Mutations of a minibinder against a MaoC family dehydratase

The binder covers a surface of loops and helical segments on a MaoC family dehydratase from Pseudomonadota, where aromatic and aliphatic side chains lie among polar groups and accessible backbone. All structures and binding outcomes here come from computational prediction, not from measurement.

Target sequence: MSFLEDNLGMERVIGAYTFSAEEIIDFARKYDPQPFHLDPEAAKNSIFGGLCASGWHTTAVFMKLNVASIVHATKEALKRGETPPTFGPSPGFENLKWPKPVYAGDTITYKRTVHTIRPLVSRPGWSMLTMTTKGHNQSGDEVLSFDNAAMVKLPLKTEV

Starting minibinder, 92 residues: MSPAEAALAAAFTVFQYIFGNVVLRATDDPDVFVLDVTLDDGRRLRYIARPEGNRVRVETPSGRVVYFDPLRAYDEDGRLYTLEEVAAVLRA

The predicted pose of the binder on its target:
């Protein structure tokens, strides 16, 4: 039974990130230049009441942490003499939501739940994972949620 | 980006925070957009968005009207909404 199979339905931390005002503005200047993401004074007078990150910024940080978590898991598998998993293409994601703003100074913890692992008949050795990712701020408020799938080639269970 | 485009983008951003699953669509009328919300239970709601100079006029399914400029949301009398107040109006 792989680590993934043993941990189905369990929420696992991917990482955490603190959104600084400078980083919020820098991202928004390039990718989402709305005034409540760019200008702290305008943002104080906006519907959001303060400088907040683009939802795309909070989502981009997920990918940064996701890549780092995969690298870490690969290194740990190699230390144990195990074959690390190989990840393949994803068919995309669904139900992307930003339920609450991420404000300057917020720390967001990202967590993943793997729901299913399904072997692919058309690609022996590969499986399809289904997952939900969520981000929560320091107060426990959900600020990000999405579902996705990914193809993975899991190492065969080692037997004597 | 024009002030009208900025106001429409701001309205869409507020809808994303309030509802999550929302799509902004153009219509056959170049002056009319829709904000299509899918609720968690699968129900679909349609809000009609009409850019007007430096703001956008949003009509709820129940016929209520909310205005957005690039920063704020307000009623027909110009009274500013908080995020909680506008969420209540949009959900009503």
């Amino acid at each position: 039974m792989s680590f993934l199979e043993d941990n189905l339905g369990m929420e696992r931390v991917i990482g955490a990130y603190t959104f600084s005002a400078e980083e919020i503005i820098d991202f928004a200047r390039k990718y989402d230049p709305q005034p409540f993401h760019l200008d702290p004074e305008a943002a104080k007078n906006s519907i959001f009441g303060g400088l907040c990150a683009s939802g795309w910024h909070t989502t981009a940080v997920f990918m940064k942490l996701n890549v780092a978590s995969i690298v870490h898991a690969t290194k740990e598998a190699l230390k144990r003499g195990e074959t690390p998993p190989t990840f393949g293409p994803s068919p995309g994601f669904e139900n992307l939501k930003w339920p609450k703003p991420v404000y300057a100074g917020d720390t967001i913890t990202y967590k993943r739940t793997v729901h299913t692992i399904r072997p692919l008949v058309s690609r022996p050795g590969w499986s399809m994972l289904t997952m939900t990712t969520k981000g929560h701020n320091q107060s426990g408020d959900e600020v990000l949620s999405f579902d996705n799938a990914a193809m993975v080639k899991l190492p065969l269970k080692t037997e004597v | 980006m024009s002030p009208a485009e900025a106001a429409l983008a701001a309205a869409f951003t507020v809808f994303q925070y309030i509802f999550g699953n929302v799509v902004l669509r153009a219509t056959d009328d170049p002056d009319v957009f829709v904000l299509d919300v899918t609720l968690d239970d699968g129900r679909r709601l349609r809000y009609i968005a009409r850019p007007e100079g430096n703001r956008v006029r949003v009509e709820t399914p129940s016929g209520r009207v909310v205005y957005f400029d690039p920063l704020r949301a307000y009623d027909e009398d110009g009274r500013l909404y908080t995020l909680e107040e506008v969420a209540a109006v949009l959900r009503a």

At the outset, the binder's first helix lies against target Q34, F36, F48 and W98, while a loop and its second helix meet the region around target I47. Every mutation is in the binder, and each variant is built from and compared with the current lead, initially the starting design.

The first variant combines T13→Y, Y17→W and L83→M. In the first helix, T13 hydrogen-bonds to target Q34 and rests on F36 and F48, while Y17 contacts target F48, W98, K100 and P101 and bonds to the A53 backbone. L83, in the second helix, covers target I47 and F48. In predicted binding, this is a large step backward. No reliable bound arrangement emerges, possibly because the bigger rings crowd the helix off the surface.

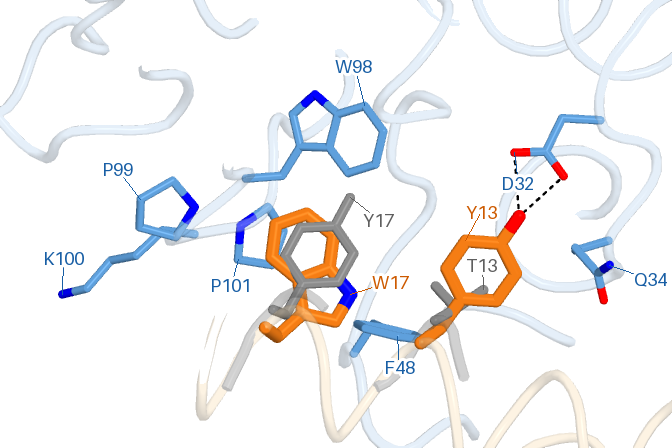
Y17→W and T13→Y near target Q34, F48 and W98, with old side chains gray, new ones orange and target residues blue. Each close-up shows one of several predicted models, with close polar atoms joined by dashes; some don't hold up in repeat predictions, and the text doesn't count them.

N54→D and R72→N alter two loop residues. N54 has no persistent target contact, and R72 only grazes target N45, S46 and I47. The modelled result is an improvement, and both mutations are carried forward. N72 hydrogen-bonds to the backbone of target N45 and I47 and sits against S46, whereas D54 remains outside the interface. The short amide probably suits these backbone groups better than a long, flexible arginine, although neither mutation is tested alone.

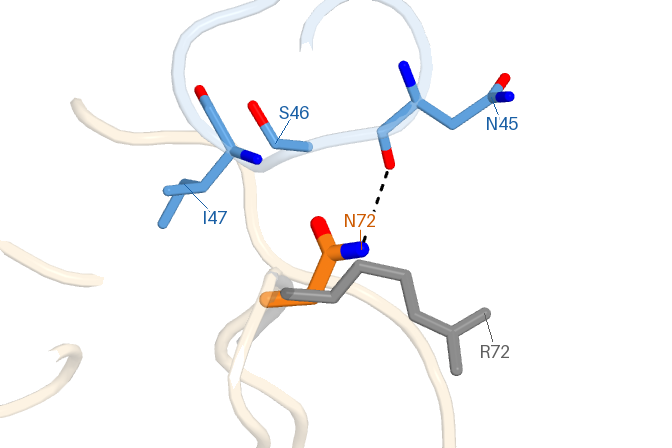
R72→N beside target N45, S46 and I47.

A10→G and N72→D change a first-helix alanine, which touches target F36 and bonds through its backbone to Q34, and the asparagine that bonds to target N45 and I47. The computed verdict is a greatly impaired binder, with no dependable placement on the target. Glycine may loosen the helix, and aspartate lacks the side-chain donor that asparagine can offer a backbone carbonyl.

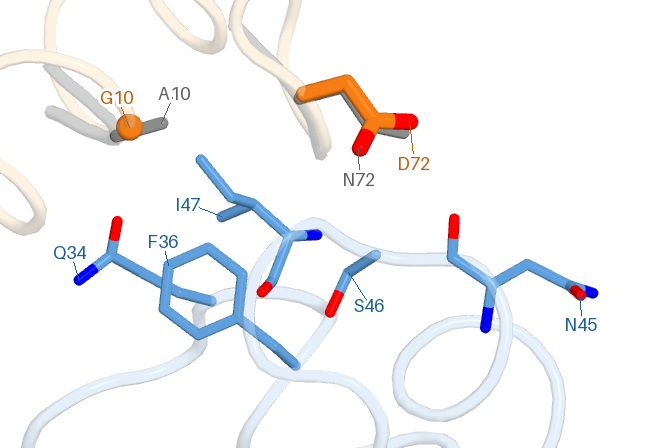
N72→D and A10→G with target Q34, F36, N45 and I47.

P70→L, N72→S and T82→I all fall in loops. P70 brushes target P35 and F36, N72 holds the target backbone at N45 and I47, and T82 skims target I47. The expected effect on affinity is strongly detrimental. The complex is too uncertain to assign contacts. Serine may be too short to replace the amide's bonds, but the other mutations could also contribute.

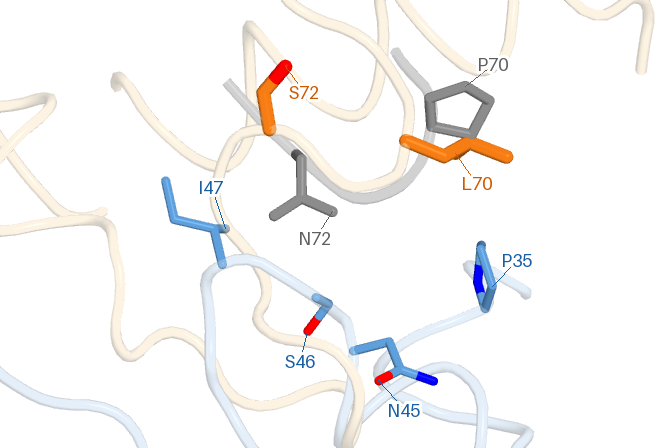
N72→S and P70→L, overlaid on the earlier design's pose, near target P35, N45 and I47.

The next variant carries V14→L, Y17→E and T82→F. V14, in the first helix, leans on target F48, Y17 spans target F48, W98, K100 and P101, and T82 lies at the edge of target I47. Predicted binding falls far below that of the current lead, and the binder's position is unresolved. A carboxylate beside target F48 is a plausible liability, as is the added bulk at the other two sites.

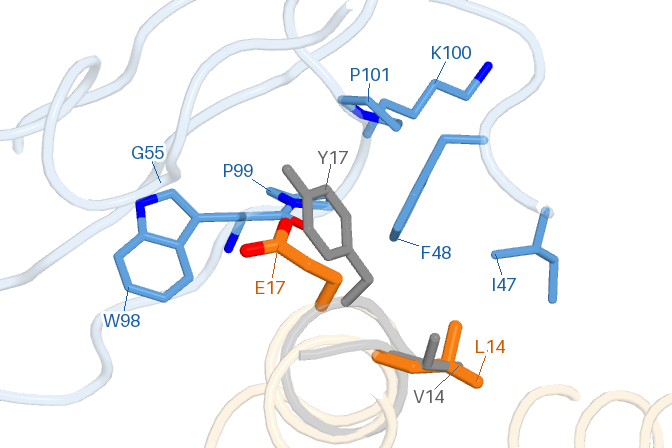
Y17→E and V14→L, superimposed on the earlier design's pose, with target I47, F48 and W98.

T13→M and D40→Y replace the threonine that meets target Q34, F36 and F48 and a loop aspartate that forms a salt bridge with target K97. The prediction is a severe impairment. No trustworthy complex is available to inspect, but methionine lacks the threonine hydroxyl and tyrosine lacks the charge, so two polar anchors are probably lost together.

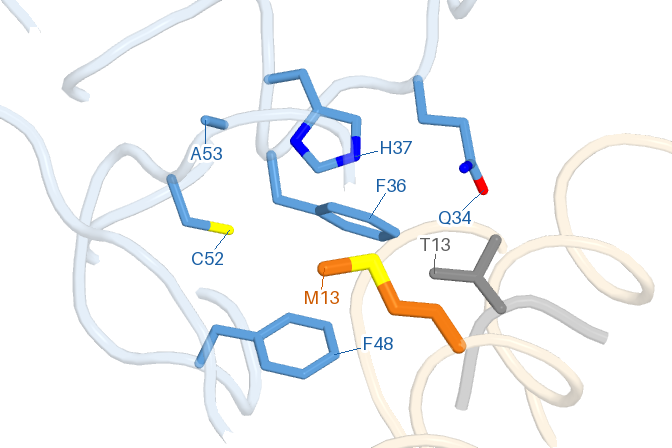
T13→M among target Q34, F36 and F48.

Y17→A, L71→V and A73→I come next. Y17 lies across target F48, W98, K100 and P101. Loop residue L71 nestles against target P35, A42 and S46 and shares a backbone hydrogen bond with I47, which binder A73 just reaches. The variant is modelled as a much poorer binder, without a credible docking position. Shortening two interface side chains may remove too much nonpolar contact.

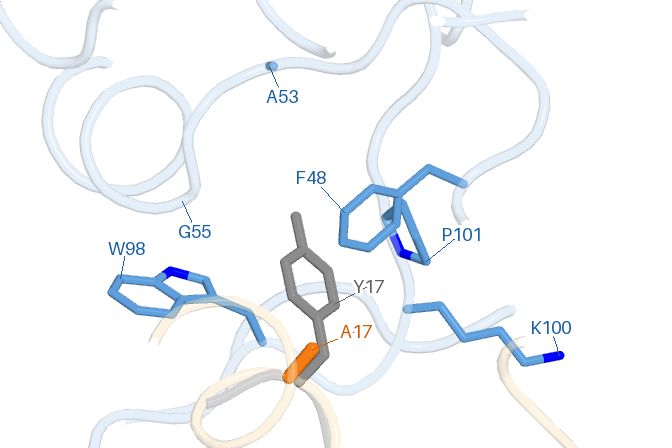
Y17→A, laid onto the earlier design's pose, facing target F48, W98, K100 and P101.

Q16→V, D40→W and P70→D affect a first-helix contact with target W98, the salt bridge to target K97 and a faint contact with target P35 and F36. The computed effect on affinity is highly unfavorable. V16 still meets target W98 and D70 settles against target P35, but W40 finds no lasting partner. The missing salt bridge is a likely cause, and a charge against nonpolar proline may add to the cost.

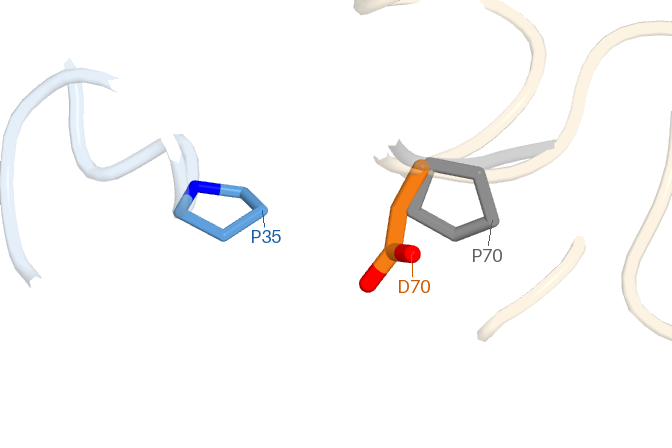
P70→D next to target P35.

A9→H, A10→Q and T13→D cluster in the first helix. A9 lightly contacts target Q34, while A10 and T13 both bond to it and touch F36, with T13 also reaching target F48. For predicted binding, this is a major setback, and no bound geometry can be assigned with confidence. Larger or charged polar groups presumably fit poorly so close to the target's phenylalanines.

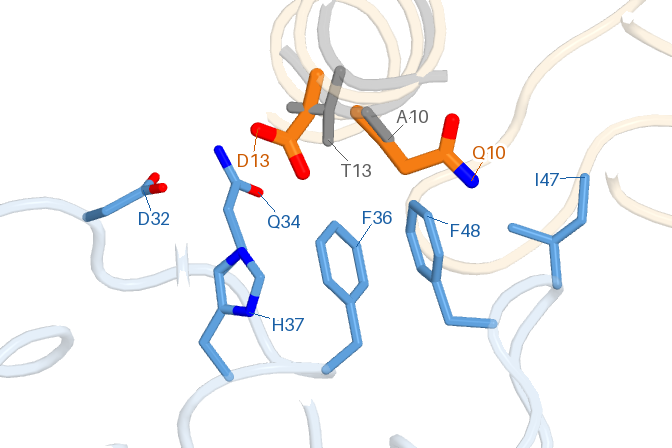
T13→D and A10→Q near target Q34, F36 and F48.

Another variant joins Q16→P, N72→R and V86→A. Q16 rests on target W98, N72 bonds to target N45 and I47, and V86, in the second helix, contacts target I47. The modelled outcome is an impairment. P16 and A86 only graze their partners, and R72 lies against target N45 and S46 without the hydrogen bonds, although binder V14 gains contact with target I47. The lost bonds and a proline within a helix are both reasonable explanations.

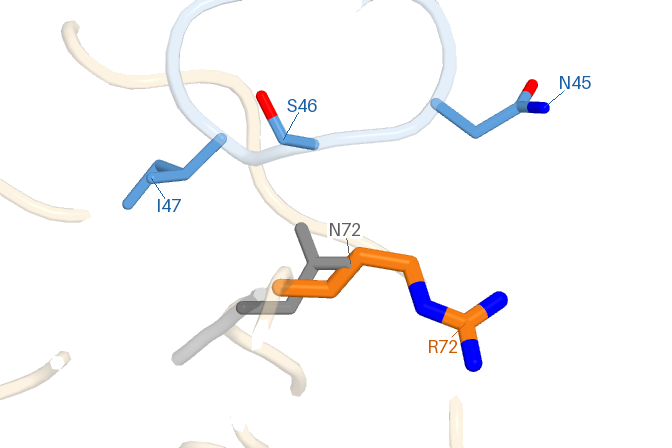
N72→R alongside target N45, S46 and I47.

Y17→F, F33→H and L80→P change the tyrosine on target F48, W98, K100 and P101, plus a strand residue and a loop residue that make no regular target contact. The predicted verdict is an improved binder, which becomes the current lead with all three mutations. F17 keeps the same partners, so the hydroxyl appears dispensable, while H33 and P80 stay off the interface. The contacts do not explain the gain.

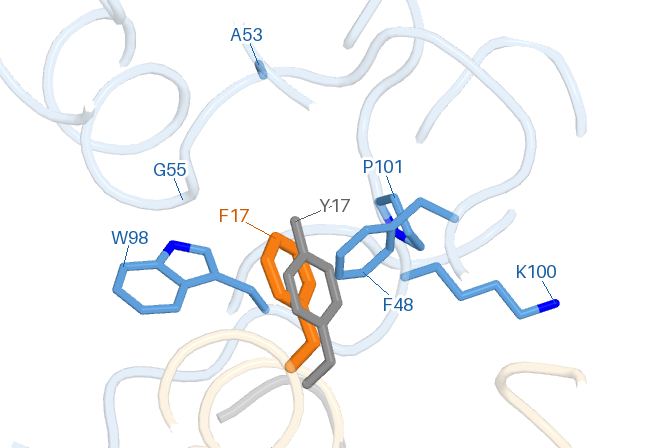
Y17→F with target F48, W98, K100 and P101.

L71→V, L83→V and V86→L exchange aliphatic side chains. In the current lead, L71 contacts target P35, A42 and S46, L83 contacts target I47, F48 and P101, and V86 contacts target I47. The expected effect on affinity is detrimental. V71 retains the backbone bond to target I47 but loses A42, V83 keeps only a glancing contact with target I47, and L86 adds no partner. Leucine's reach seems to matter at position 71, position 83 or both.

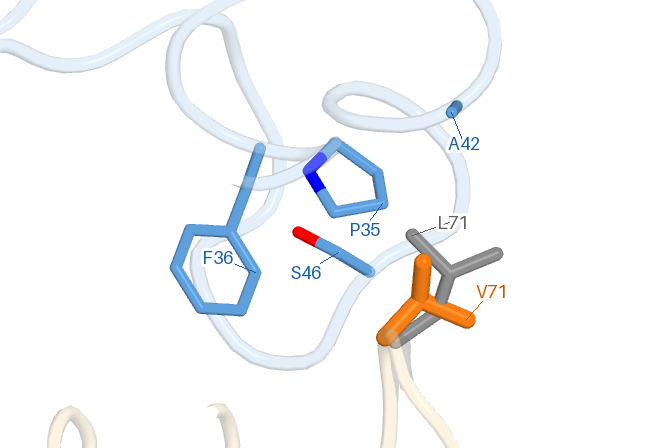
L71→V near target P35, A42 and S46.

F17→I, P70→A and V86→A replace the ring on target F48, W98, K100 and P101, the proline that skims target P35 and F36, and the valine on target I47. In predicted binding, the set improves on the current lead, and all three are retained. I17 rests on target F48 alone, while A70 and A86 make only marginal contacts. These reduced contacts do not account for the result, though alanine may favor the second helix at position 86. V86→A also appears in an earlier, poorer variant, so its own contribution is uncertain.

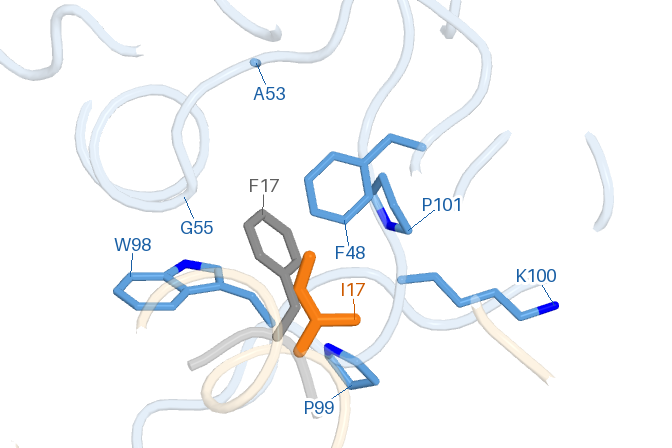
F17→I shown with target F48, W98, K100 and P101.

T13→I, L71→W and T82→S change the threonine bonded to target Q34, the leucine on target P35, A42 and S46, and a loose neighbor of target I47. The prediction is a large impairment. W71 extends to target F36 and A43, and binder M1 and V14 pick up target Q34 and I47, respectively. I13 keeps its nonpolar contacts but loses the hydrogen bond. Also gone are the links from A10 to target Q34, D40 to target K97 and N72 to target N45. Added bulk may shift the binder, trading well-placed polar interactions for less useful packing.

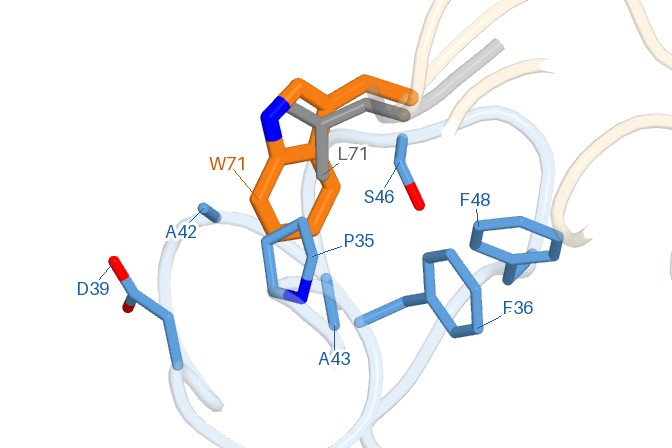
L71→W among target P35, F36, A42, A43 and S46.

A10→L, N72→R and A92→D alter the alanine at target Q34 and F36, the asparagine bonded to target N45 and I47, and a terminal residue with no stable target contact. The computed effect on affinity is strongly adverse. L10 reaches target F36 and F48 but loses the Q34 bond, and R72 bonds to target N45 but not I47. Binder V14 gains target I47, while T13 and L83 both lose target F48. The leucine may act as a wedge, compounding the change at position 72.

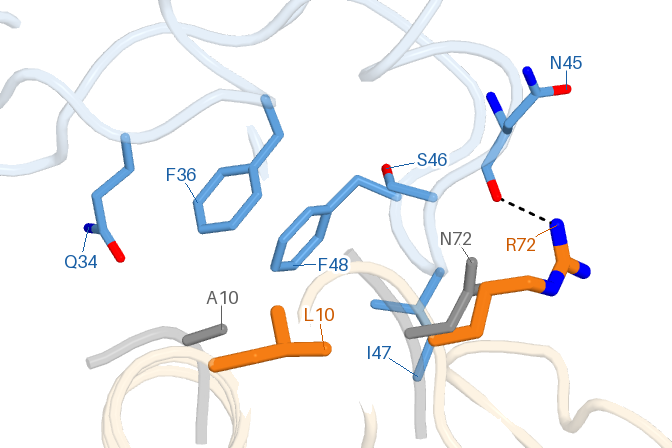
N72→R and A10→L with target Q34, F36, N45, I47 and F48.

The best design overall is the F17→I, P70→A, V86→A variant. Relative to the start, it carries Y17→I, F33→H, N54→D, P70→A, R72→N, L80→P and V86→A. It is predicted to bind far better than the starting design, through a confidently modelled interface.

Final sequence: MSPAEAALAAAFTVFQIIFGNVVLRATDDPDVHVLDVTLDDGRRLRYIARPEGDRVRVETPSGRVVYFDALNAYDEDGRPYTLEEAAAVLRA

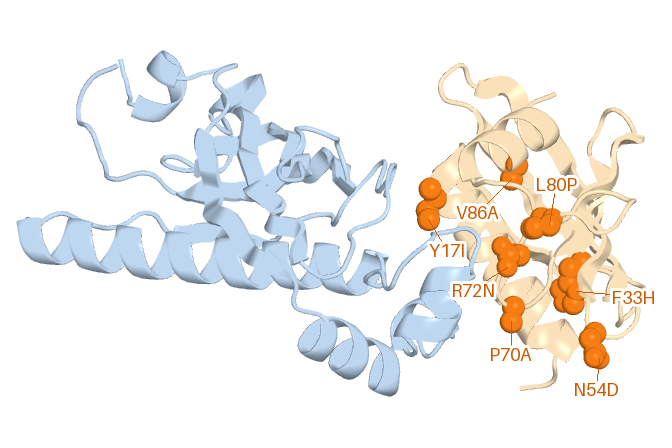
The final complex, with the target pale blue, the binder pale orange and side chains that differ from the start as orange spheres.

The predictions favor a binder that covers target F36, I47 and F48 with modestly sized side chains while preserving its polar anchors. In the first helix, this means a small alanine at 10 and a threonine at 13, both bonded to target Q34, followed by valine at 14 and a hydrophobic residue such as isoleucine or phenylalanine at 17, both on target F48. Leucine suits position 71, against target P35, A42 and S46, and position 83, against target I47 and F48. Aspartate at 40 pairs with target K97, and asparagine at 72 bonds to the target backbone at N45 and I47.

Because the mutations come in groups, individual preferences remain inferences. With that caveat, the predictions disfavor glycine or large residues at 10, replacement of T13, tryptophan, glutamate or alanine at 17, aromatics at 40, valine or tryptophan at 71, loss of the amide at 72 and a shortened side chain at 83. Extra packing is not expected to help when it costs the hydrogen bonds and the salt bridge.